# Reshaping a minibinder for a DUF4625 domain-containing protein

The target is a DUF4625 domain-containing protein from Ignavibacteriota.

Target sequence: MKKLILIFITLTFFSCTKKQEKLELFSEEAFAFYLEESWELNASARVKGFTQVEDDDDNYNAKLSYTINLITPAADTLSDVDYGLMDETREEEMMDLPLETQIEIDSSFAVGKYKIVFIVDDNLSQRTVTAEKEFELTKE

Starting binder: EYTFKVQIREVEDGDNRYYLVGVLAKDENGRYRFFLFEIPRDDYDEDEAIEYAIDLAEERLAQ

Predicted complex (target, then binder):
């Protein structure tokens, strides 16, 4: 009795891939204090899901940059009112990083509702995230 | 000696209810420092949260 039993062995490659975390801004806050000749805008956010690379000394490295824009009540954009780097090195993985900015707004600016725009680039993964927070200029 | 300006907001994040208190401190030389605190609303009312946030800011400034 000649029966050829063809057993198809399906090779399944189980790849253990680490899912890339979503780059996110969260906990955006903005406080503008009237100082008579100006306002001082103090604003913050936190960044998570950025790429971190372990170096030869068992340190984790993050490389980020940020840009801050403002949007006026008339919907005009004030570009690049602050910018910088958020490069960090730690002995442990970082869960998130703080972004803090302090901006002086001249007293000639109109009172009313503004938006601060946080723009963060993850330079290790070439990803960008943007978030906005409304704040108000008052003379109270 | 410091003077303080304070702004306070009520925040609710699920079951987590807190005040978000922004404290701007000015020193005798006119330099400013900003502090942001989250203060549980279960334990503090608005006036108590403001006073506590100023105390926390003073502790930070003393370091």
């Amino acid at each position: 009795m000649k029966k050829l039993i063809l057993i198809f062995i399906t090779l399944t490659f189980f790849s253990c891939t680490k899912k890339q975390e979503k780059l996110e801004l969260f906990s955006e806050e903005a406080f503008a204090f009237y100082l008579e000749e100006s306002w001082e805008l103090n604003a913050s956010a936190r960044v998570k899901g950025f790429t971190q690379v372990e170096d030869d000394d068992d340190n984790y490295n993050a490389k980020l940059s940020y840009t801050i824009n403002l949007i006026t009540p008339a919907a005009d954009t004030l570009s690049d009112v602050d910018y910088g780097l958020m490069d960090e090195t730690r002995e442990e993985e970082m869960m998130d990083l703080p972004l803090e900015t302090q901006i002086e707004i001249d007293s000639s600016f109109a009172v009313g509702k503004y938006k601060i725009v946080f723009i963060v680039d993850d330079n290790l993964s070439q990803r960008t995230v943007t978030a906005e927070k409304e704040f108000e200029l008052t003379k109270e | 000696e410091y003077t303080f300006k304070v702004q306070i907001r009520e925040v609710e994040d699920g079951d987590n209810r807190y005040y978000l208190v922004g404290v701007l401190a000015k020193d005798e030389n006119g330099r400013y420092r900003f502090f942001l605190f989250e203060i549980p609303r279960d334990d503090y009312d608005e006036d108590e949260a403001i006073e506590y946030a100023i105390d926390l800011a003073e502790e930070r400034l003393a370091q």

Every structure and outcome here is a computed prediction, with no experiment behind it.

## 1. K5H

Would K5H strengthen the binder's predicted grip on the target?

Result: No, it weakens the modelled grip. On the binder's first strand, histidine rests against the target's Phe33 and Leu35 just as lysine does, and binder Leu24 even gains contacts with target Leu35 and Glu40. These contacts don't explain the loss. The starting design remains the template, which changes only when a mutant beats it.

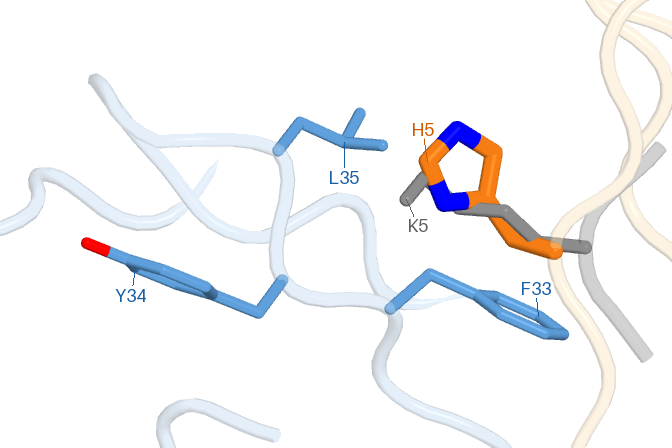
K5H, with the old side chain gray, the new one orange, and target Phe33, Tyr34 and Leu35 blue. The close-ups each come from a single predicted structure, whose polar contacts are dashed; only those that persist from model to model count as bonds in the text.

## 2. V6P

How would you describe the predicted impact of V6P?

Result: Strongly negative, most likely. Both residues only graze target Phe33, but binder Leu36 loses touch with target Glu29. Proline lacks a backbone NH and restricts the chain's shape, so it probably distorts the first strand.

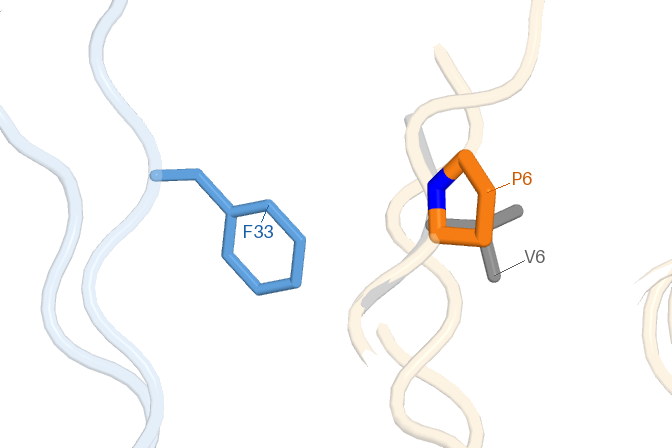
V6P beside target Phe33.

## 3. Q7L+V11R

Is Q7L+V11R predicted to bind less well than the template?

Result: Yes, less well. Leucine keeps binder Gln7's contacts with target Phe31 and Phe33 but cannot make its hydrogen bond to the target's Ala32 backbone. Further along the strand, Arg11 adds a salt bridge to target Glu29, though it sits near the target's like-charged Lys133. Binder Leu36 also slips off Glu29. This mutant alone cannot apportion the blame.

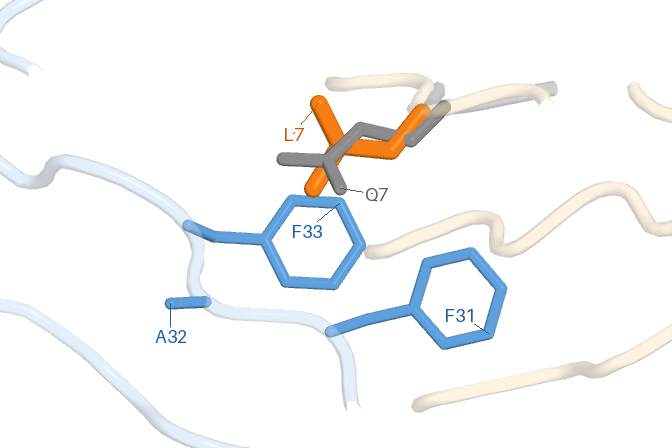
Q7L with target Phe31, Ala32 and Phe33.

## 4. K5I+V6T+Y32D+L36F

Will the modelled target be bound less tightly after K5I+V6T+Y32D+L36F?

Result: Yes, far less tightly, by prediction. The binder no longer has a reliable placement. In the template, its Lys5 and Tyr32 both touch target Leu35, while its Leu36 meets target Glu29 and Phe31. With all three replaced alongside Val6, no single culprit emerges.

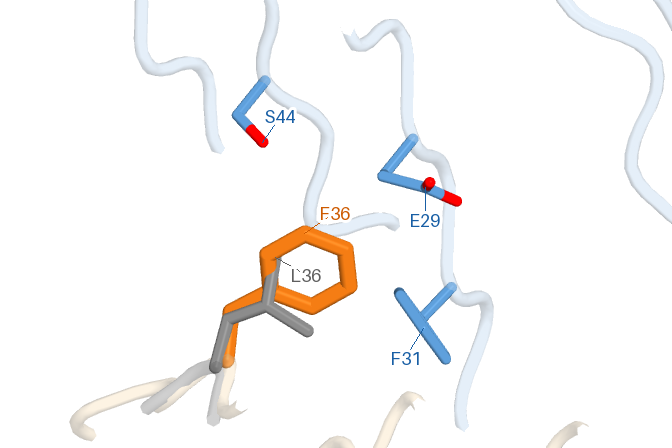
L36F near target Glu29, Phe31 and Ser44, with the mutant laid onto the template's pose.

## 5. R9A

True or false: R9A changes predicted binding very little.

Result: False; predicted binding deteriorates sharply. Binder Arg9, on the first strand, forms a salt bridge with the target's Glu29, hydrogen-bonds to its Ala30 backbone and lies against its Phe31. With alanine, the binder's position becomes uncertain. A lone methyl group probably offers too little packing, and it has no polar interactions to give.

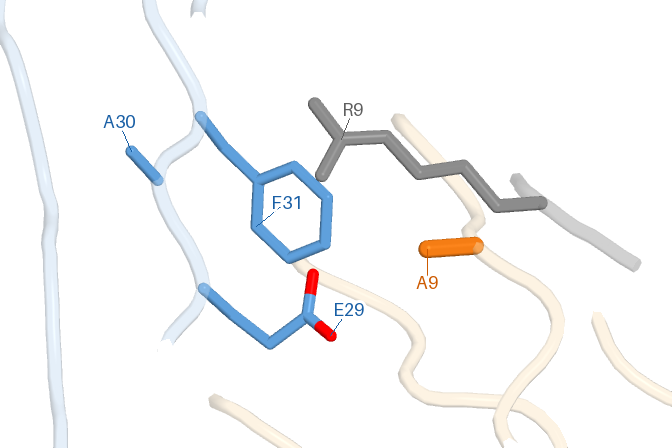
R9A with target Glu29, Ala30 and Phe31.

## 6. Q7L

Would Q7L alone tighten the modelled grip?

Result: No, the predicted grip loosens. Leucine again covers target Phe31 and Phe33 while giving up the hydrogen bond to target Ala32. In this template, a greasier side chain apparently fails to repay that loss.

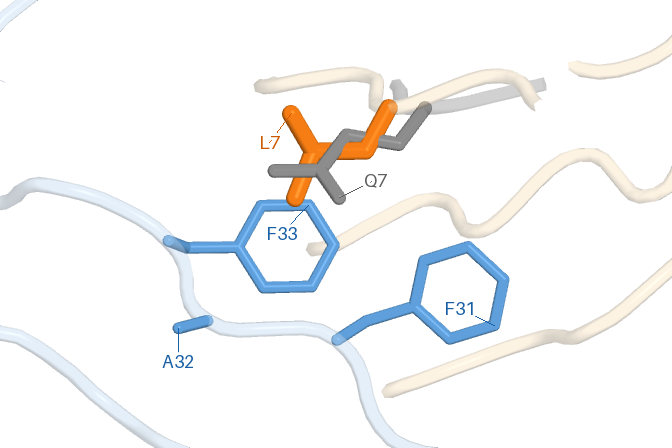
Q7L facing target Phe31, Ala32 and Phe33.

## 7. Q7W+R9Y

What impact is Q7W+R9Y expected to have on binding?

Result: Very negative, most likely. The mutant finds no dependable binding position. Both original side chains hydrogen-bond to the target's backbone and touch its Phe31. Two bulky rings may fit poorly in their place, though the swaps' effects cannot be separated.

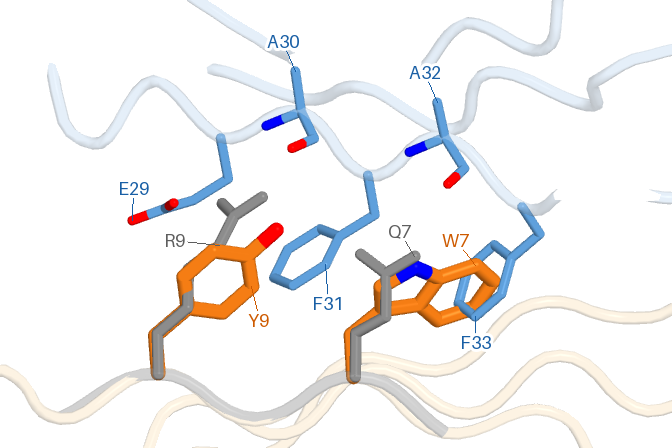
Q7W+R9Y laid onto the template's pose, beside target residues Glu29 through Phe33.

## 8. G22I

Does the G22I mutant bind less well than the template in the model?

Result: Yes, much less well. Gly22, on the binder's second strand, just brushes target Phe31 and Phe33, and with isoleucine no convincing complex is predicted. Glycine's lack of a side chain probably leaves room for those rings.

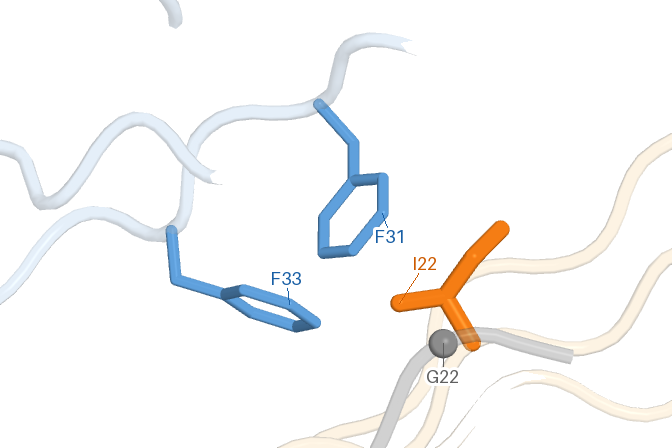
G22I with target Phe31 and Phe33.

## 9. F34V

Will F34V loosen the predicted hold on the target?

Result: Yes, greatly. Phe34, on the binder's third strand, nestles against target Phe31, Phe33 and Asn42. The valine mutant cannot be placed with confidence, suggesting that a small branched side chain is a poor substitute for the broad ring.

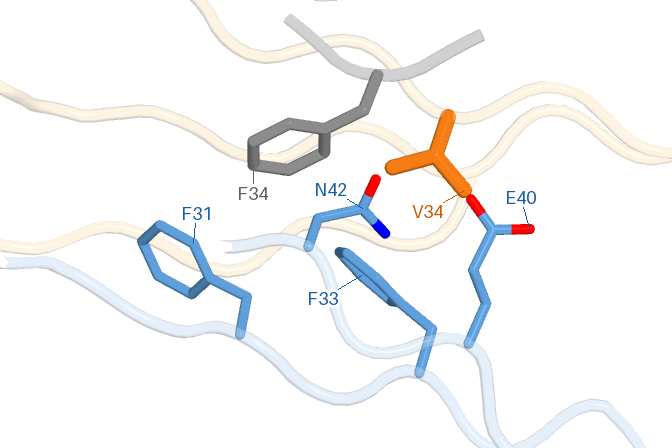
F34V among target Phe31, Phe33, Glu40 and Asn42.

## 10. V6T+V11R

True or false: V6T+V11R makes little difference to computed binding.

Result: False; computed binding improves. Binder Val11 has no lasting target contact, whereas arginine reaches target Glu29 for a salt bridge, despite target Lys133 nearby. Binder Thr6, like valine, only skims target Phe33, and binder Leu36 loses its Glu29 contact. The bridge is a plausible cause, but neither swap is tested alone. Both enter the template.

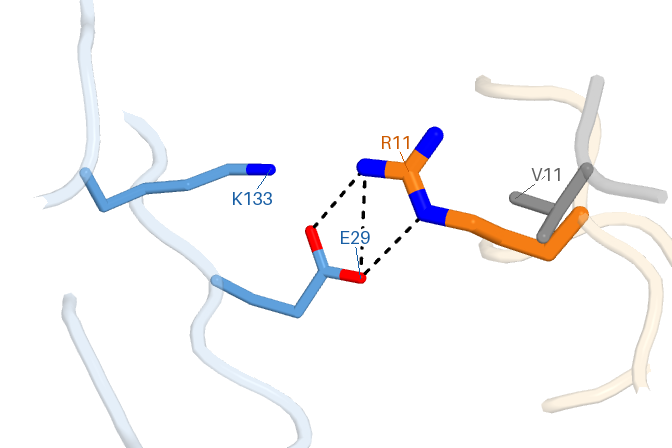
V11R with target Glu29 and Lys133.

## 11. R9S+V23A

How would you rate the predicted effect of R9S+V23A?

Result: Strongly negative, most likely. Serine loses arginine's salt bridge and backbone hydrogen bond and scarcely reaches target Glu29 and Phe31. Ala23, on the binder's second strand, adds only a glancing contact with target Phe33. The loss echoes R9A, although V23A may contribute.

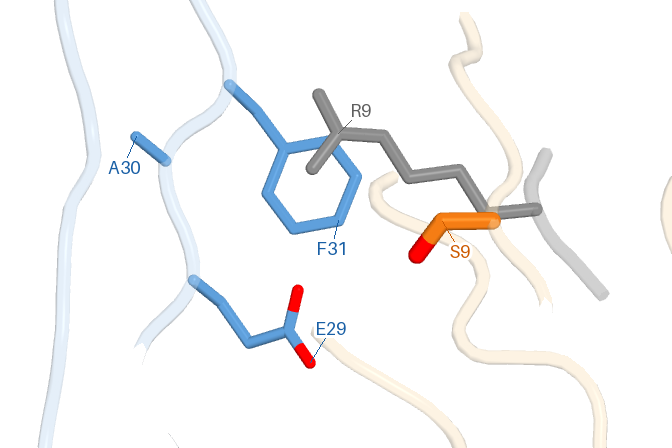
R9S beside target Glu29, Ala30 and Phe31.

## 12. Y52E

Is Y52E expected to bind less well than the template?

Result: No, about as well. Position 52 lies on the binder's helix, where neither tyrosine nor glutamate keeps contact with the target, which probably explains the indifference. The template keeps tyrosine.

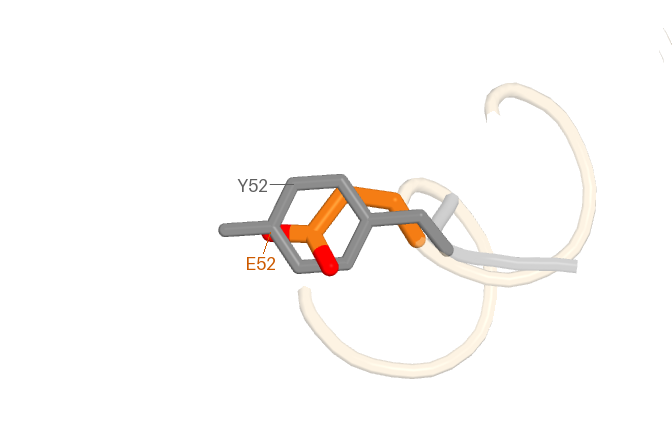
Y52E, with no target residue close enough to draw.

## 13. R11E+V23R+L24N+F34L

Will predicted binding be less tight after R11E+V23R+L24N+F34L?

Result: Yes, less tight. Binder Glu11 loses the bridge to target Glu29, and binder Asn24 gives up leucine's contact with target Phe33. The binder adopts a different pose: its Leu34 meets target Val81, Ile103 and Phe109 and forms backbone hydrogen bonds with target Glu104 and Asp106, while its Arg23 grazes target Tyr83. Such a rearrangement says little about any one swap.

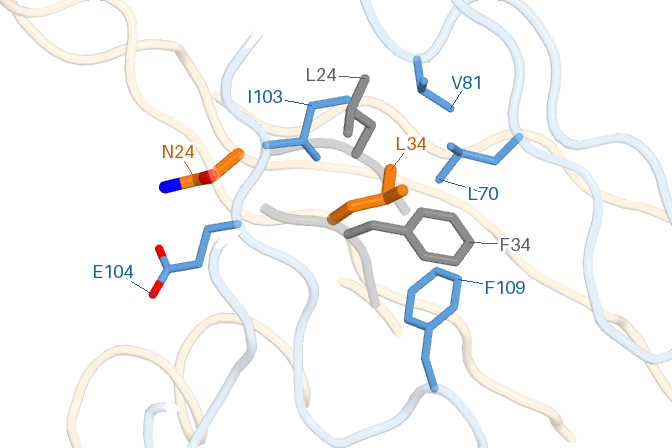
F34L+L24N with the old binder laid onto the new pose, near target Leu70, Val81, Ile103, Glu104 and Phe109.

## 14. Y32R

True or false: Y32R leaves modelled binding almost unchanged.

Result: False; modelled binding improves. On the binder's third strand, arginine preserves tyrosine's contact with target Leu35 and adds a salt bridge to target Glu40. Its hydrocarbon stem and positive tip seem well matched to a greasy residue beside an acidic one. Y32R joins the template.

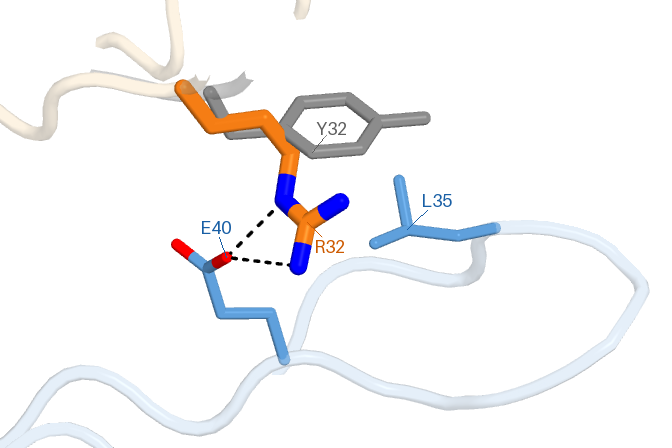
Y32R with target Leu35 and Glu40.

## 15. Q7L+L20I+R33Q+L36M

Would Q7L+L20I+R33Q+L36M strengthen the predicted grip?

Result: Yes, the predicted grip strengthens. Binder Ile20 and Met36 each touch both Glu29 and Phe31 of the target, where the template's leucines each reach only one. Binder Leu7 trades its predecessor's hydrogen bond for packing against target Ala32, while still meeting both flanking phenylalanines. Binder position 33 stays out of contact, and binder Arg9 loses its bridge to Glu29.

Q7L hurts the starting design, so its value may depend on its neighbors, or the other swaps may outweigh it. All four are carried forward.

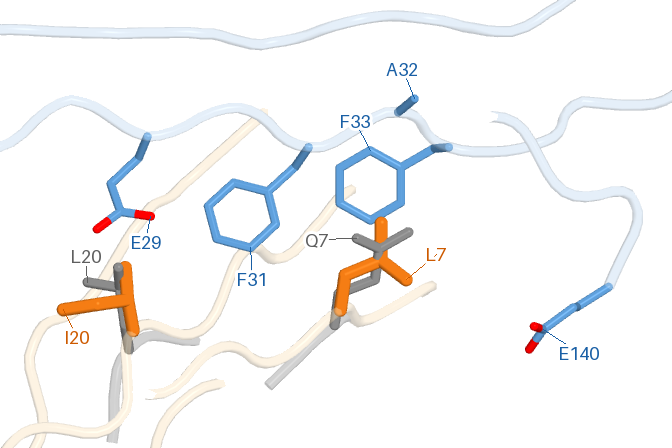
Q7L+L20I with target Glu29, Phe31, Ala32, Phe33 and Glu140.

## 16. R11Q+R32K

How would you describe the computed impact of R11Q+R32K?

Result: Negative, most likely. Binder Arg11 touches target Ser27 and bridges to target Glu29, whereas glutamine manages only a faint Glu29 contact. Binder Lys32 retains the contact with target Leu35 and the bridge to target Glu40. Binder Arg9 regains its Glu29 bridge but sits close to the target's positive Lys133. The losses at position 11 look the likelier cause, though this pair cannot prove it.

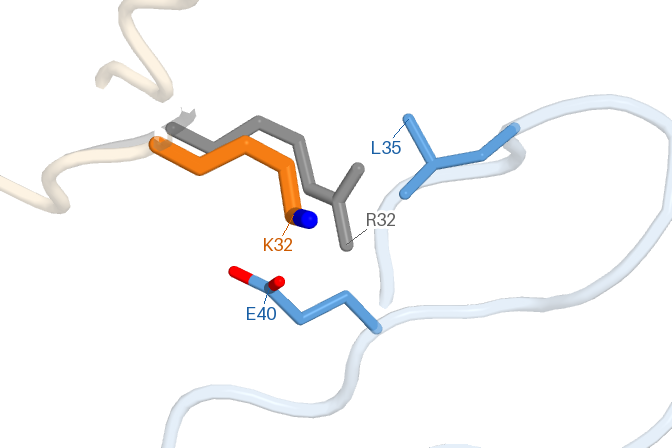
R32K beside target Leu35 and Glu40.

## 17. F34S

Is F34S predicted to bind less well than the template?

Result: Yes, less well. Serine still touches target Asn42 but loses target Phe31 and Phe33. Binder Met36 picks up contacts with target Asn42 and Ala43, apparently without making up the difference. As with F34V, the missing ring seems to matter.

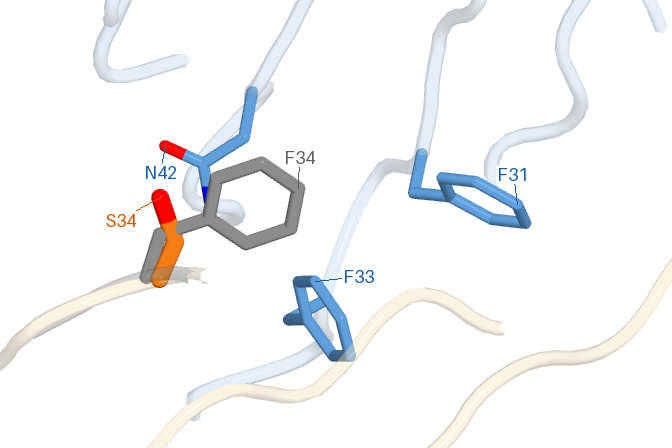
F34S with target Phe31, Phe33 and Asn42.

## 18. R9D

Will the modelled target be held less tightly after R9D?

Result: No, more tightly, by prediction. In this template, binder Arg9 already lacks its bridge to target Glu29. Aspartate gives up the hydrogen bond to target Ala30, but rests against target Glu29 and Phe31 and forms a salt bridge with target Lys133. That pairing apparently outweighs repulsion from Glu29. Alanine and serine, tried in earlier templates, have no such charge to offer. R9D is kept.

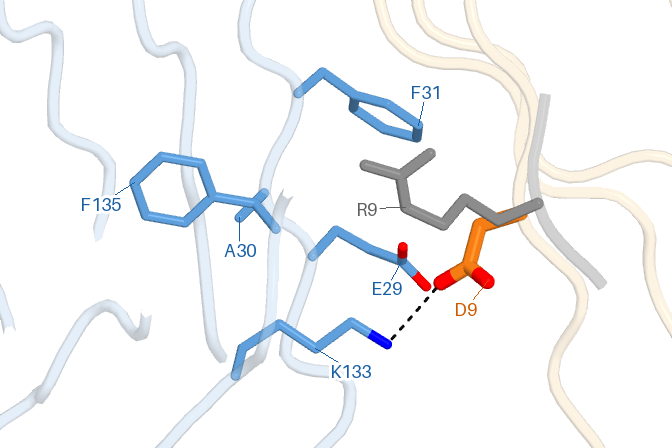
R9D among target Glu29, Ala30, Phe31, Lys133 and Phe135.

## What this target wants from a binder

The best design carries V6T+Q7L+R9D+V11R+L20I+Y32R+R33Q+L36M. It is predicted to bind far better than the start, with a confidently modelled interface.

Final binder: EYTFKTLIDEREDGDNRYYIVGVLAKDENGRRQFFMFEIPRDDYDEDEAIEYAIDLAEERLAQ

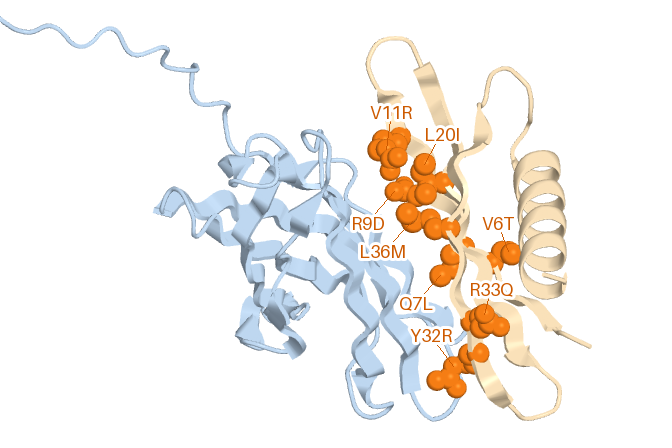
The final complex, with the target pale blue, the binder pale orange and side chains that differ from the start as orange spheres.

The predictions favor a binder sheet that covers the target's Phe31 and Phe33 with hydrophobic side chains. On the binder, that means an aromatic ring at 34, supported by Leu7, Ile20, Leu24 and Met36, with Gly22 apparently leaving room. Leucine at 7 succeeds only alongside other swaps; the starting design does better with hydrogen-bonding glutamine.

Around that core, the predictions favor matched charges: binder Arg11 with target Glu29, binder Arg32 with target Glu40, and binder Asp9 with target Lys133. At binder position 5, lysine is preferred to histidine against target Phe33 and Leu35.

The binder changes they disfavor are proline at 6, bulk at 22, a small side chain at 34 and a small uncharged one at 9.